Client: What is the target, and where is the site?

Consultant: It is a DUF1905 domain-containing protein from Sphingobium, possibly just one domain of it. The site spans several strands and their neighboring loops, mixing aromatic and charged side chains. All structures and outcomes here are a structural model's predictions, unverified by experiment.

Client: The target sequence is: MPHEAERLRFTFEAEVISWRGPAPYVFIAVPLHDAQALREAGRAVSYGWGMIPAKVTIADVTFETSLFPRDGSYYLPLRDKVRAQLDISVGDRVSVTLEVPAASPRAG

My starting 86-residue minibinder is: SLKKKIEVFKIQLEVLKERFKDSEKLKNAIEEVLNLDIKTYKELKDKLFYIMSAIHNESFEAFKEAMKIMKELEKKYGVDMSPLFQ

This is the structural model for those sequences.
């Protein structure tokens, strides 16, 4: 098998929240106490504006997303299709596992 | 400057509107923002966040493509939108 980059993992509980707009978009805010470690883990893999790619697992559903820097931490967007699959709503409290790609061991 | 960032944001939105013209929802969201008279840092910050959230809601692939387009235009016109995501 070719090389597989080690993924950094964060596990936390958080409330599903809405962010206002013409259509409300739905997020989970990463707890502030995880923000610094997450920022450091994402520094090598960020693709602009501090956005961090992540693989997220909630209740056995796994999906890819981008973490949006805001309010000293990160907002994890929950696309409409993901929320429908999970049957979750604003106000629910969920257990979240985040995996952030690490740099390849072959990188110089 | 704020004025230049607002100008570049409008250029970014015009390019994104053409790229995502086959999505009525995204096209309408982008046009809505293009029709606003954005004057403040907070308005720019909130509308940038809104547009990127709308694109991400469409798909993660759309979001990645939009990021690439917007970053290329930032480099071309010499602005940095990163502080708006603080």
């Amino acid at each position: 098998m070719p090389h597989e980059a080690e993924r950094l993992r964060f596990t936390f509980e958080a409330e599903v929240i809405s962010w206002r707009g013409p259509a409300p978009y739905v997020f989970i805010a990463v707890p502030l106490h995880d923000a610094q470690a997450l920022r450091e883990a994402g520094r090598a893999v960020s693709y602009g504006w501090g956005m961090i790619p992540a693989k997220v697992t909630i209740a056995d559903v796994t999906f890819e997303t981008s973490l949006f820097p805001r309010d000293g931490s990160y907002y994890l967007p929950l696309r409409d299709k993901v929320r429908a699959q999970l049957d979750i709503s604003v106000g629910d409290r969920v257990s979240v596992t985040l995996e952030v790609p690490a740099a390849s061991p072959r990188a110089g | 400057s704020l004025k230049k960032k607002i100008e570049v944001f409008k250029i970014q939105l015009e390019v994104l509107k053409e790229r995502f013209k086959d999505s009525e929802k995204l096209k309408n969201a982008i046009e809505e923002v293009l029709n606003l008279d954005i004057k403040t840092y907070k308005e720019l910050k909130d509308k940038l966040f809104y547009i990127m959230s709308a694109i991400h809601n469409e798909s993660f692939e759309a979001f990645k493509e939009a990021m690439k387009i917007m970053k290329e235009l930032e480099k071309k016109y010499g602005v940095d939108m990163s502080p708006l995501f603080q």

How do they meet?

Consultant: Mainly through the binder's helices 3 and 4 and its final loop, which face target residues including W19, Y25, W49 and F68. Each round is compared with the parent sequence, the best design so far.

Client: Round 1 mutates the binder with K25Q, E74Y and Q86H. What happens?

Consultant: It is predicted to bind worse, so the parent sequence stays. Q25 gives up a salt bridge to target D80. In helix 4, Y74 still touches target W49 but loses the glutamate's hydrogen bond to it. Either polar loss could matter.

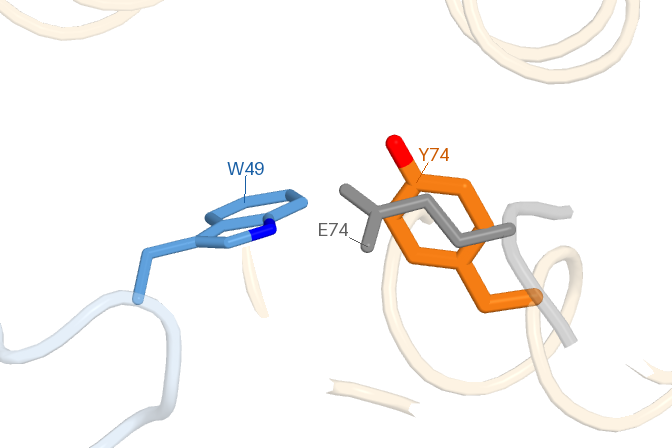
E74Y beside target W49, with the old side chain gray, the new one orange and target residues blue. Here and below, any dashes link polar atoms that lie close in one sampled model; the discussion ignores those that don't recur across predictions.

Client: How about H56Y, F63L and F85L in round 2?

Consultant: A predicted loss, and none is kept. Y56 preserves the histidine's contacts, but L63 no longer reaches target Y47 and S66, and L85 loses target M51. The leucines probably cover less surface than the rings did.

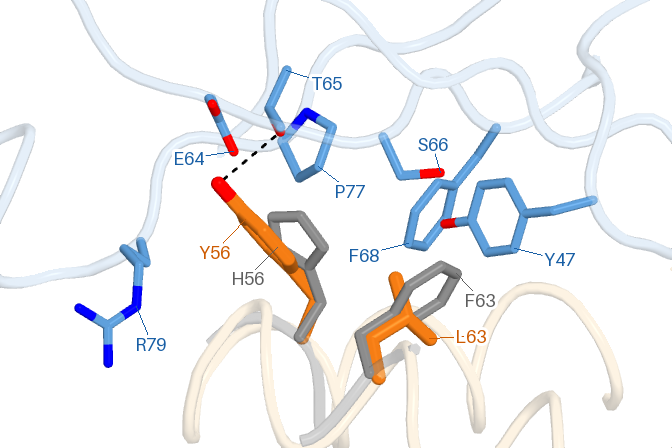
H56Y and F63L with target residues including Y47, T65, S66 and F68.

Client: Round 3 has K5F, R19K and S82G.

Consultant: Predicted binding is about the same, and the parent sequence stands. Binder positions 5 and 19, in helix 1, make no lasting target contact. G82 only grazes target W49, so the serine's closer contact seems dispensable.

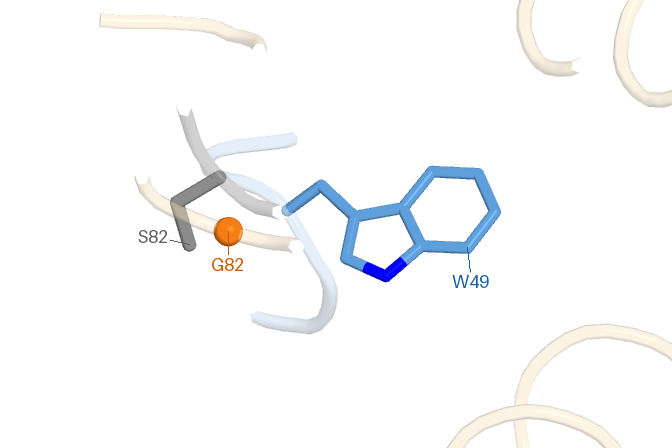
S82G beside target W49.

Client: And round 4, with D46E, E74D and F85Y?

Consultant: By the model, this is less likely to bind, so it is set aside. E46 keeps the salt bridge to target R70. However, the shorter D74 loses the hydrogen bond to target W49, and Y85 loses target P69. Glutamate's extra reach may matter at 74.

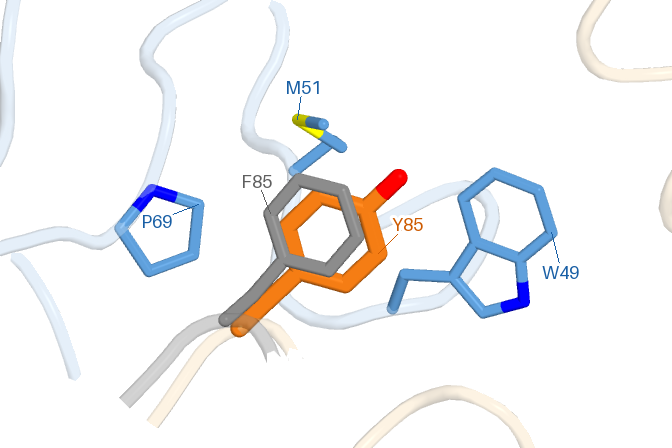
F85Y with target W49, M51 and P69.

Client: What do A29V, I55A and M81L do in round 5?

Consultant: They give a predicted gain and enter the parent sequence. Binder L81 stays against target W49, V29 brushes target Y25, and A55 makes no lasting contact. Elsewhere, binder H56 gains a hydrogen bond to target R79, and binder F85 reaches target F68. The fit may be subtly better, though no mutation can be singled out.

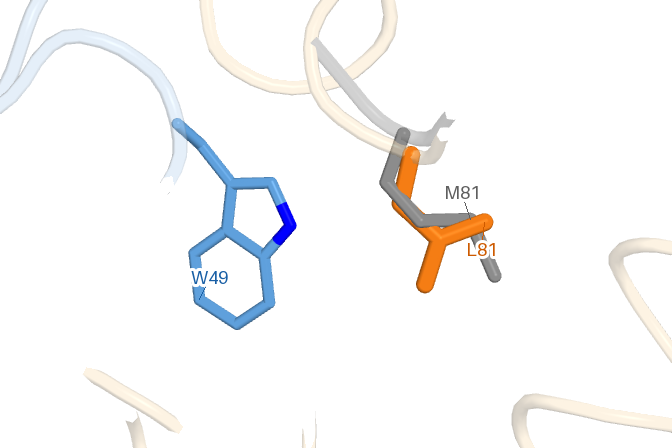
M81L beside target W49.

Client: Round 6 brings A54L and F85W.

Consultant: The pair is predicted to bind worse and is dropped. L54 still meets target Y25, while W85 keeps its neighbors and adds a backbone hydrogen bond to target R70. But binder M52 loses target F68, and binder H56 loses its hydrogen bond to target T65. The added bulk may unsettle helix 3.

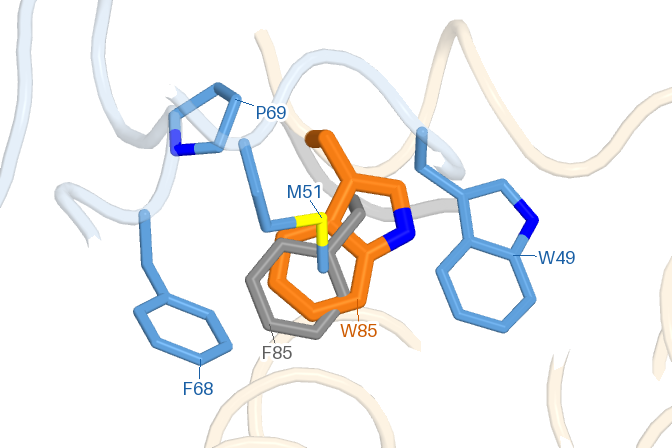
F85W with target W49, M51, F68 and P69.

Client: What about K5L and F60L in round 7?

Consultant: This design is predicted to bind better and becomes the parent sequence. In helix 4, F60 was touching target T65; L60 also reaches target E64. A leucine may sit more comfortably on that strand, although L5, away from the target, could contribute through the binder's fold.

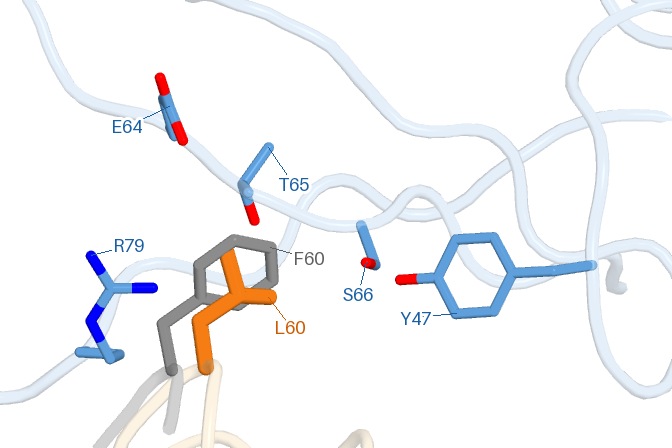
F60L with target residues including E64, T65 and S66.

Client: Round 8 pairs S53E with L81K.

Consultant: A large predicted loss; both are discarded. The binder repositions, with E53 leaving target Y25 for salt bridges to target R20 and R70. K81 leaves target W49, and binder F49 loses target W19 and F27. The new salt bridges apparently cannot repay the lost hydrophobic contacts.

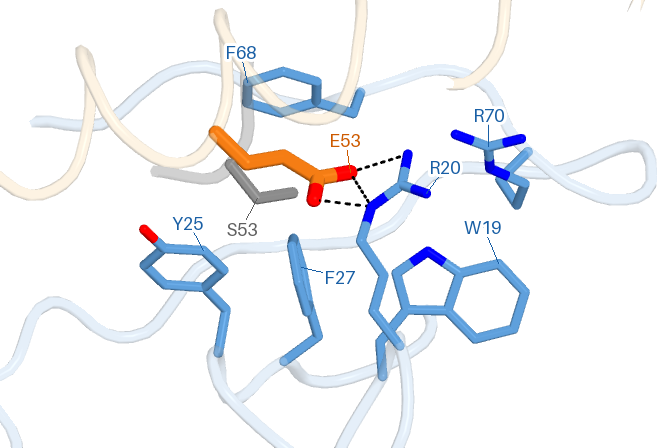
S53E with target residues including R20, Y25, F27 and R70.

Client: How do E24P, D46T and K47S fare in round 9?

Consultant: The model makes this more likely to bind, and all three are carried forward. In helix 3, T46 gives up the salt bridge to target R70 but keeps target W19 and adds target P22. Threonine's methyl group may suit those rings. Binder P24 and S47 make no lasting target contact, yet could act indirectly.

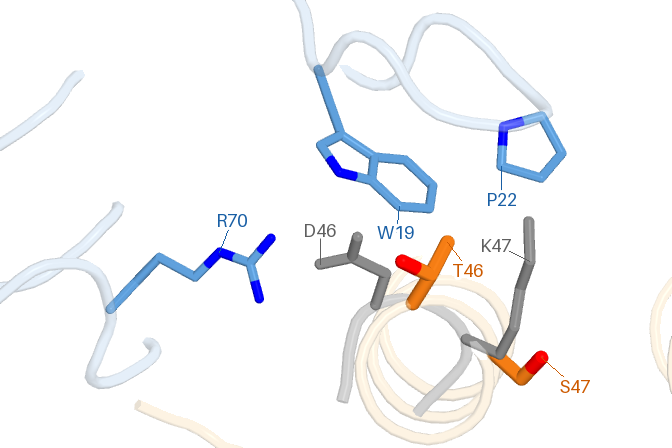
D46T and K47S with target W19, P22 and R70.

Client: Round 10 tries K71E and F85L.

Consultant: It is predicted to bind far worse, leaving the parent sequence unchanged. Binder K71 lay along target G48 and W49, whereas E71 only skims G48. L85 keeps target W49 but loses M51, F68 and P69. Both mutations thin the cover around that tryptophan's loop.

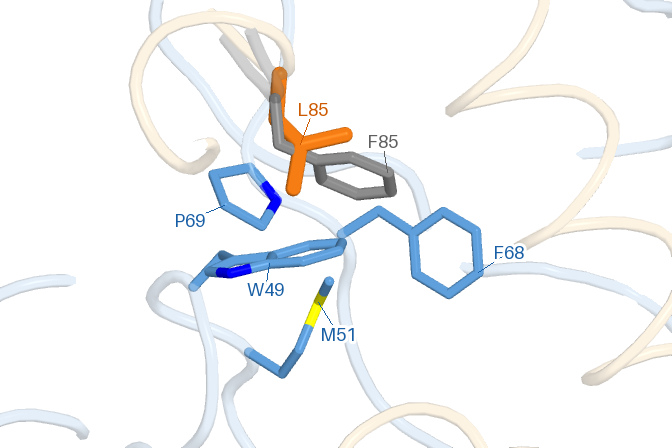
F85L with target W49, M51, F68 and P69.

Client: And T46S with F49L in round 11?

Consultant: The predicted loss is large, so neither stays. Binder F49, in helix 3, nestled among target W19, F27, F68 and R70; L49 merely brushes target Y25. S46 loses target W19 and P22, and the binder moves. The smaller side chains probably fail to anchor it.

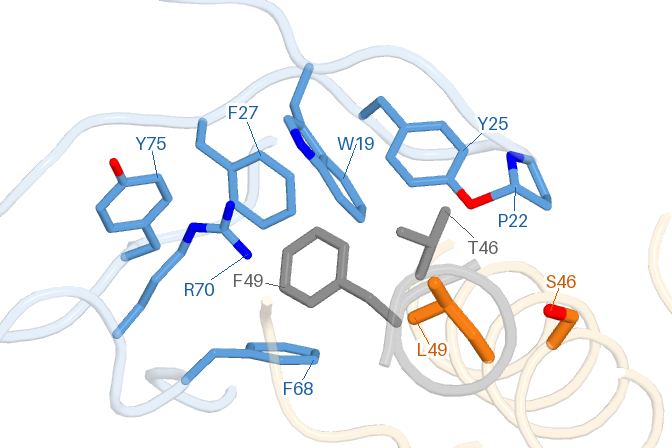
F49L and T46S with target residues including W19, P22, F27 and F68.

Client: Round 12 combines L48A, L60I and K71Y.

Consultant: This is far less likely to bind, by the model, and is not kept. No reliable bound arrangement emerges, so the new contacts are unknown. Binder L48 and K71 had both touched target W49, and binder L60 lay against target E64 and T65. Any of the three could be responsible.

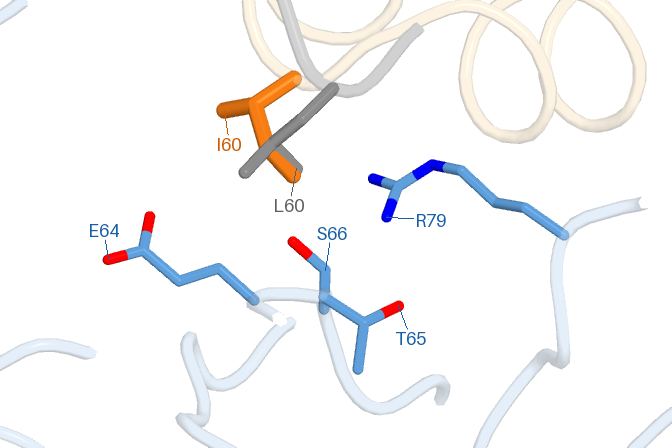
L60I with target E64, T65, S66 and R79.

Client: What follows from A54G and L81H in round 13?

Consultant: Much weaker predicted binding, so the parent sequence holds. H81 loses the leucine's contact with target W49, and the binder settles differently, pulling its F49 and Y50 off target W19. Histidine is more polar than leucine, and glycine may loosen helix 3.

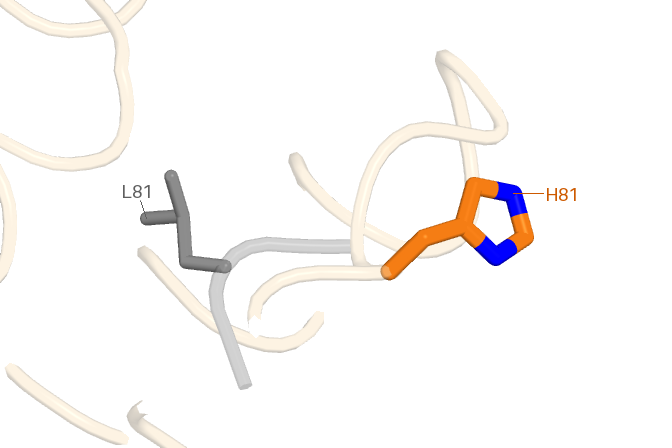
L81H, with the old binder overlaid on the new pose and no target residue near enough to draw.

Client: Round 14 has F49M and H56Y.

Consultant: Another large predicted loss, and both are dropped. The model cannot place this binder with confidence. Y56 preserved its contacts in round 2, which casts suspicion on flexible methionine replacing the ring at binder position 49, without proving it.

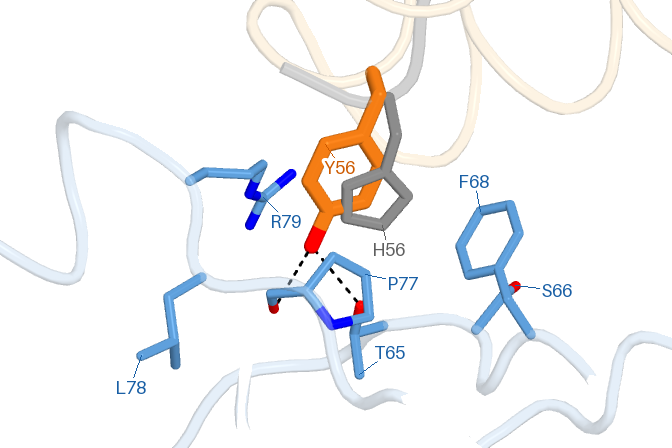
H56Y with target residues including T65, F68, P77 and R79.

Client: How about F49L, M70I and L81Q in round 15?

Consultant: They are predicted to bind far worse and are left behind. Again the placement is uncertain. Binder F49 loses its ring while binder M70 and L81, both against target W49, change shape or polarity, so two hydrophobic patches may suffer together.

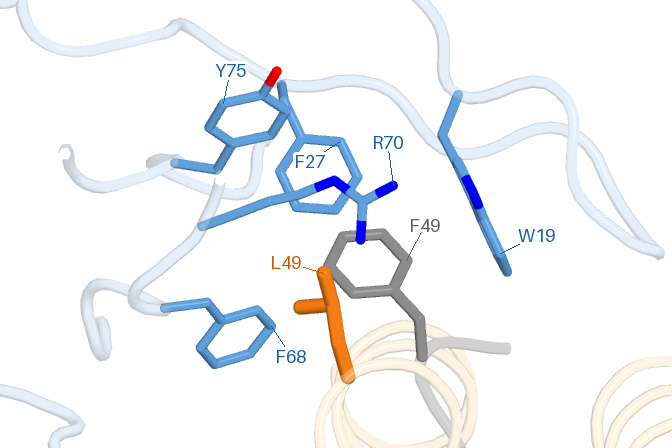
F49L with target W19, F27, F68, R70 and Y75.

Client: Round 16 makes V29L, L48H and S82A.

Consultant: Predicted binding falls sharply, and the parent sequence stays. Binder H48 and A82 still touch target W49, and L29 still grazes target Y25. Binder Y50 loses target A23 and binder F85 loses target F68, but these small changes do not explain such a drop.

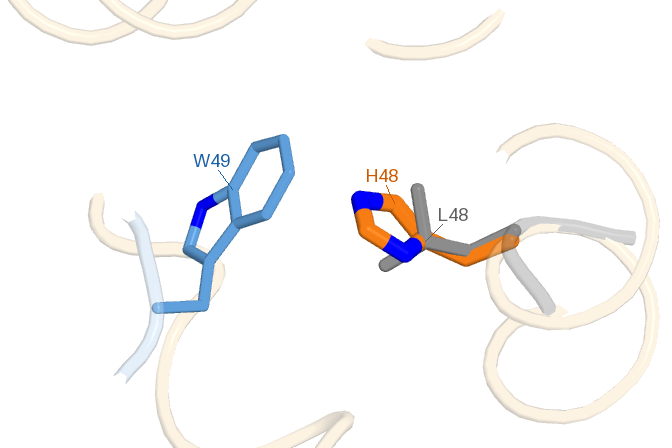
L48H beside target W49.

Client: And E74K with S82Y in round 17?

Consultant: The model finds it far less likely to bind, so neither is adopted. Both positions lose target W49 as the binder shifts. Lysine cannot accept a hydrogen bond from the indole as glutamate can, and tyrosine may be too bulky for the binder's loop.

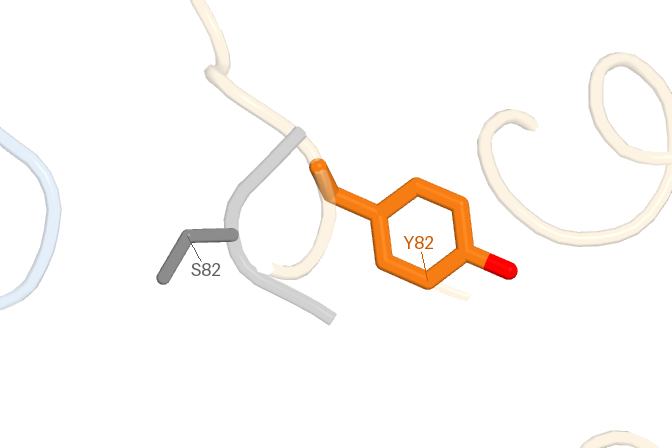
S82Y, with the old binder overlaid on the new pose and no target residue close enough to show.

Client: Which design is best overall?

Consultant: The one from round 9, carrying K5L, E24P, A29V, D46T, K47S, I55A, F60L and M81L. It is predicted to bind far better than the start, with a confidently modelled interface.

Its sequence is: SLKKLIEVFKIQLEVLKERFKDSPKLKNVIEEVLNLDIKTYKELKTSLFYIMSAAHNESLEAFKEAMKIMKELEKKYGVDLSPLFQ

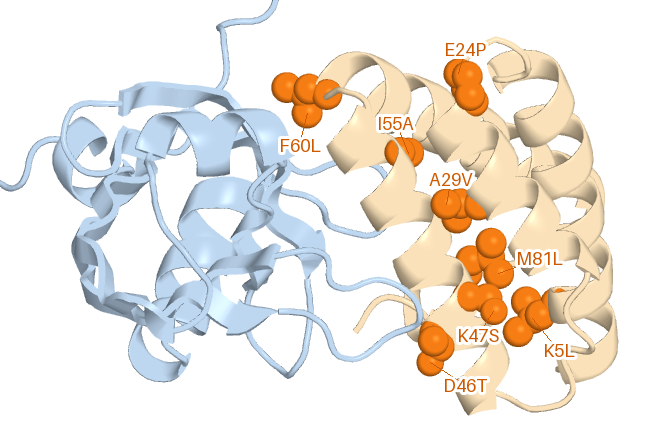
The final complex, with the target pale blue, the binder pale orange and side chains that differ from the start as orange spheres.

Client: So what does this target want from a binder?

Consultant: The predictions favor covering two aromatic patches. Target W49 is surrounded by the binder's hydrophobic L48, M52, M67, M70, L81 and F85, with K71 alongside and E74 accepting a hydrogen bond. Target W19, F27 and F68 hold binder F49, flanked by T46 and Y50.

Binder F63 also covers target M51 and F68, and binder L60 meets target E64 and T65. Binder H56 and N57 hydrogen-bond to target T65 and D80, respectively, though N57 is never varied.

Since the mutations come in groups, individual preferences are inferences. The predictions favor keeping phenylalanine at binder positions 49, 63 and 85, glutamate at 74 and a small residue at 82. They disfavor polar or charged side chains at 81, and trading hydrophobic contact for new salt bridges.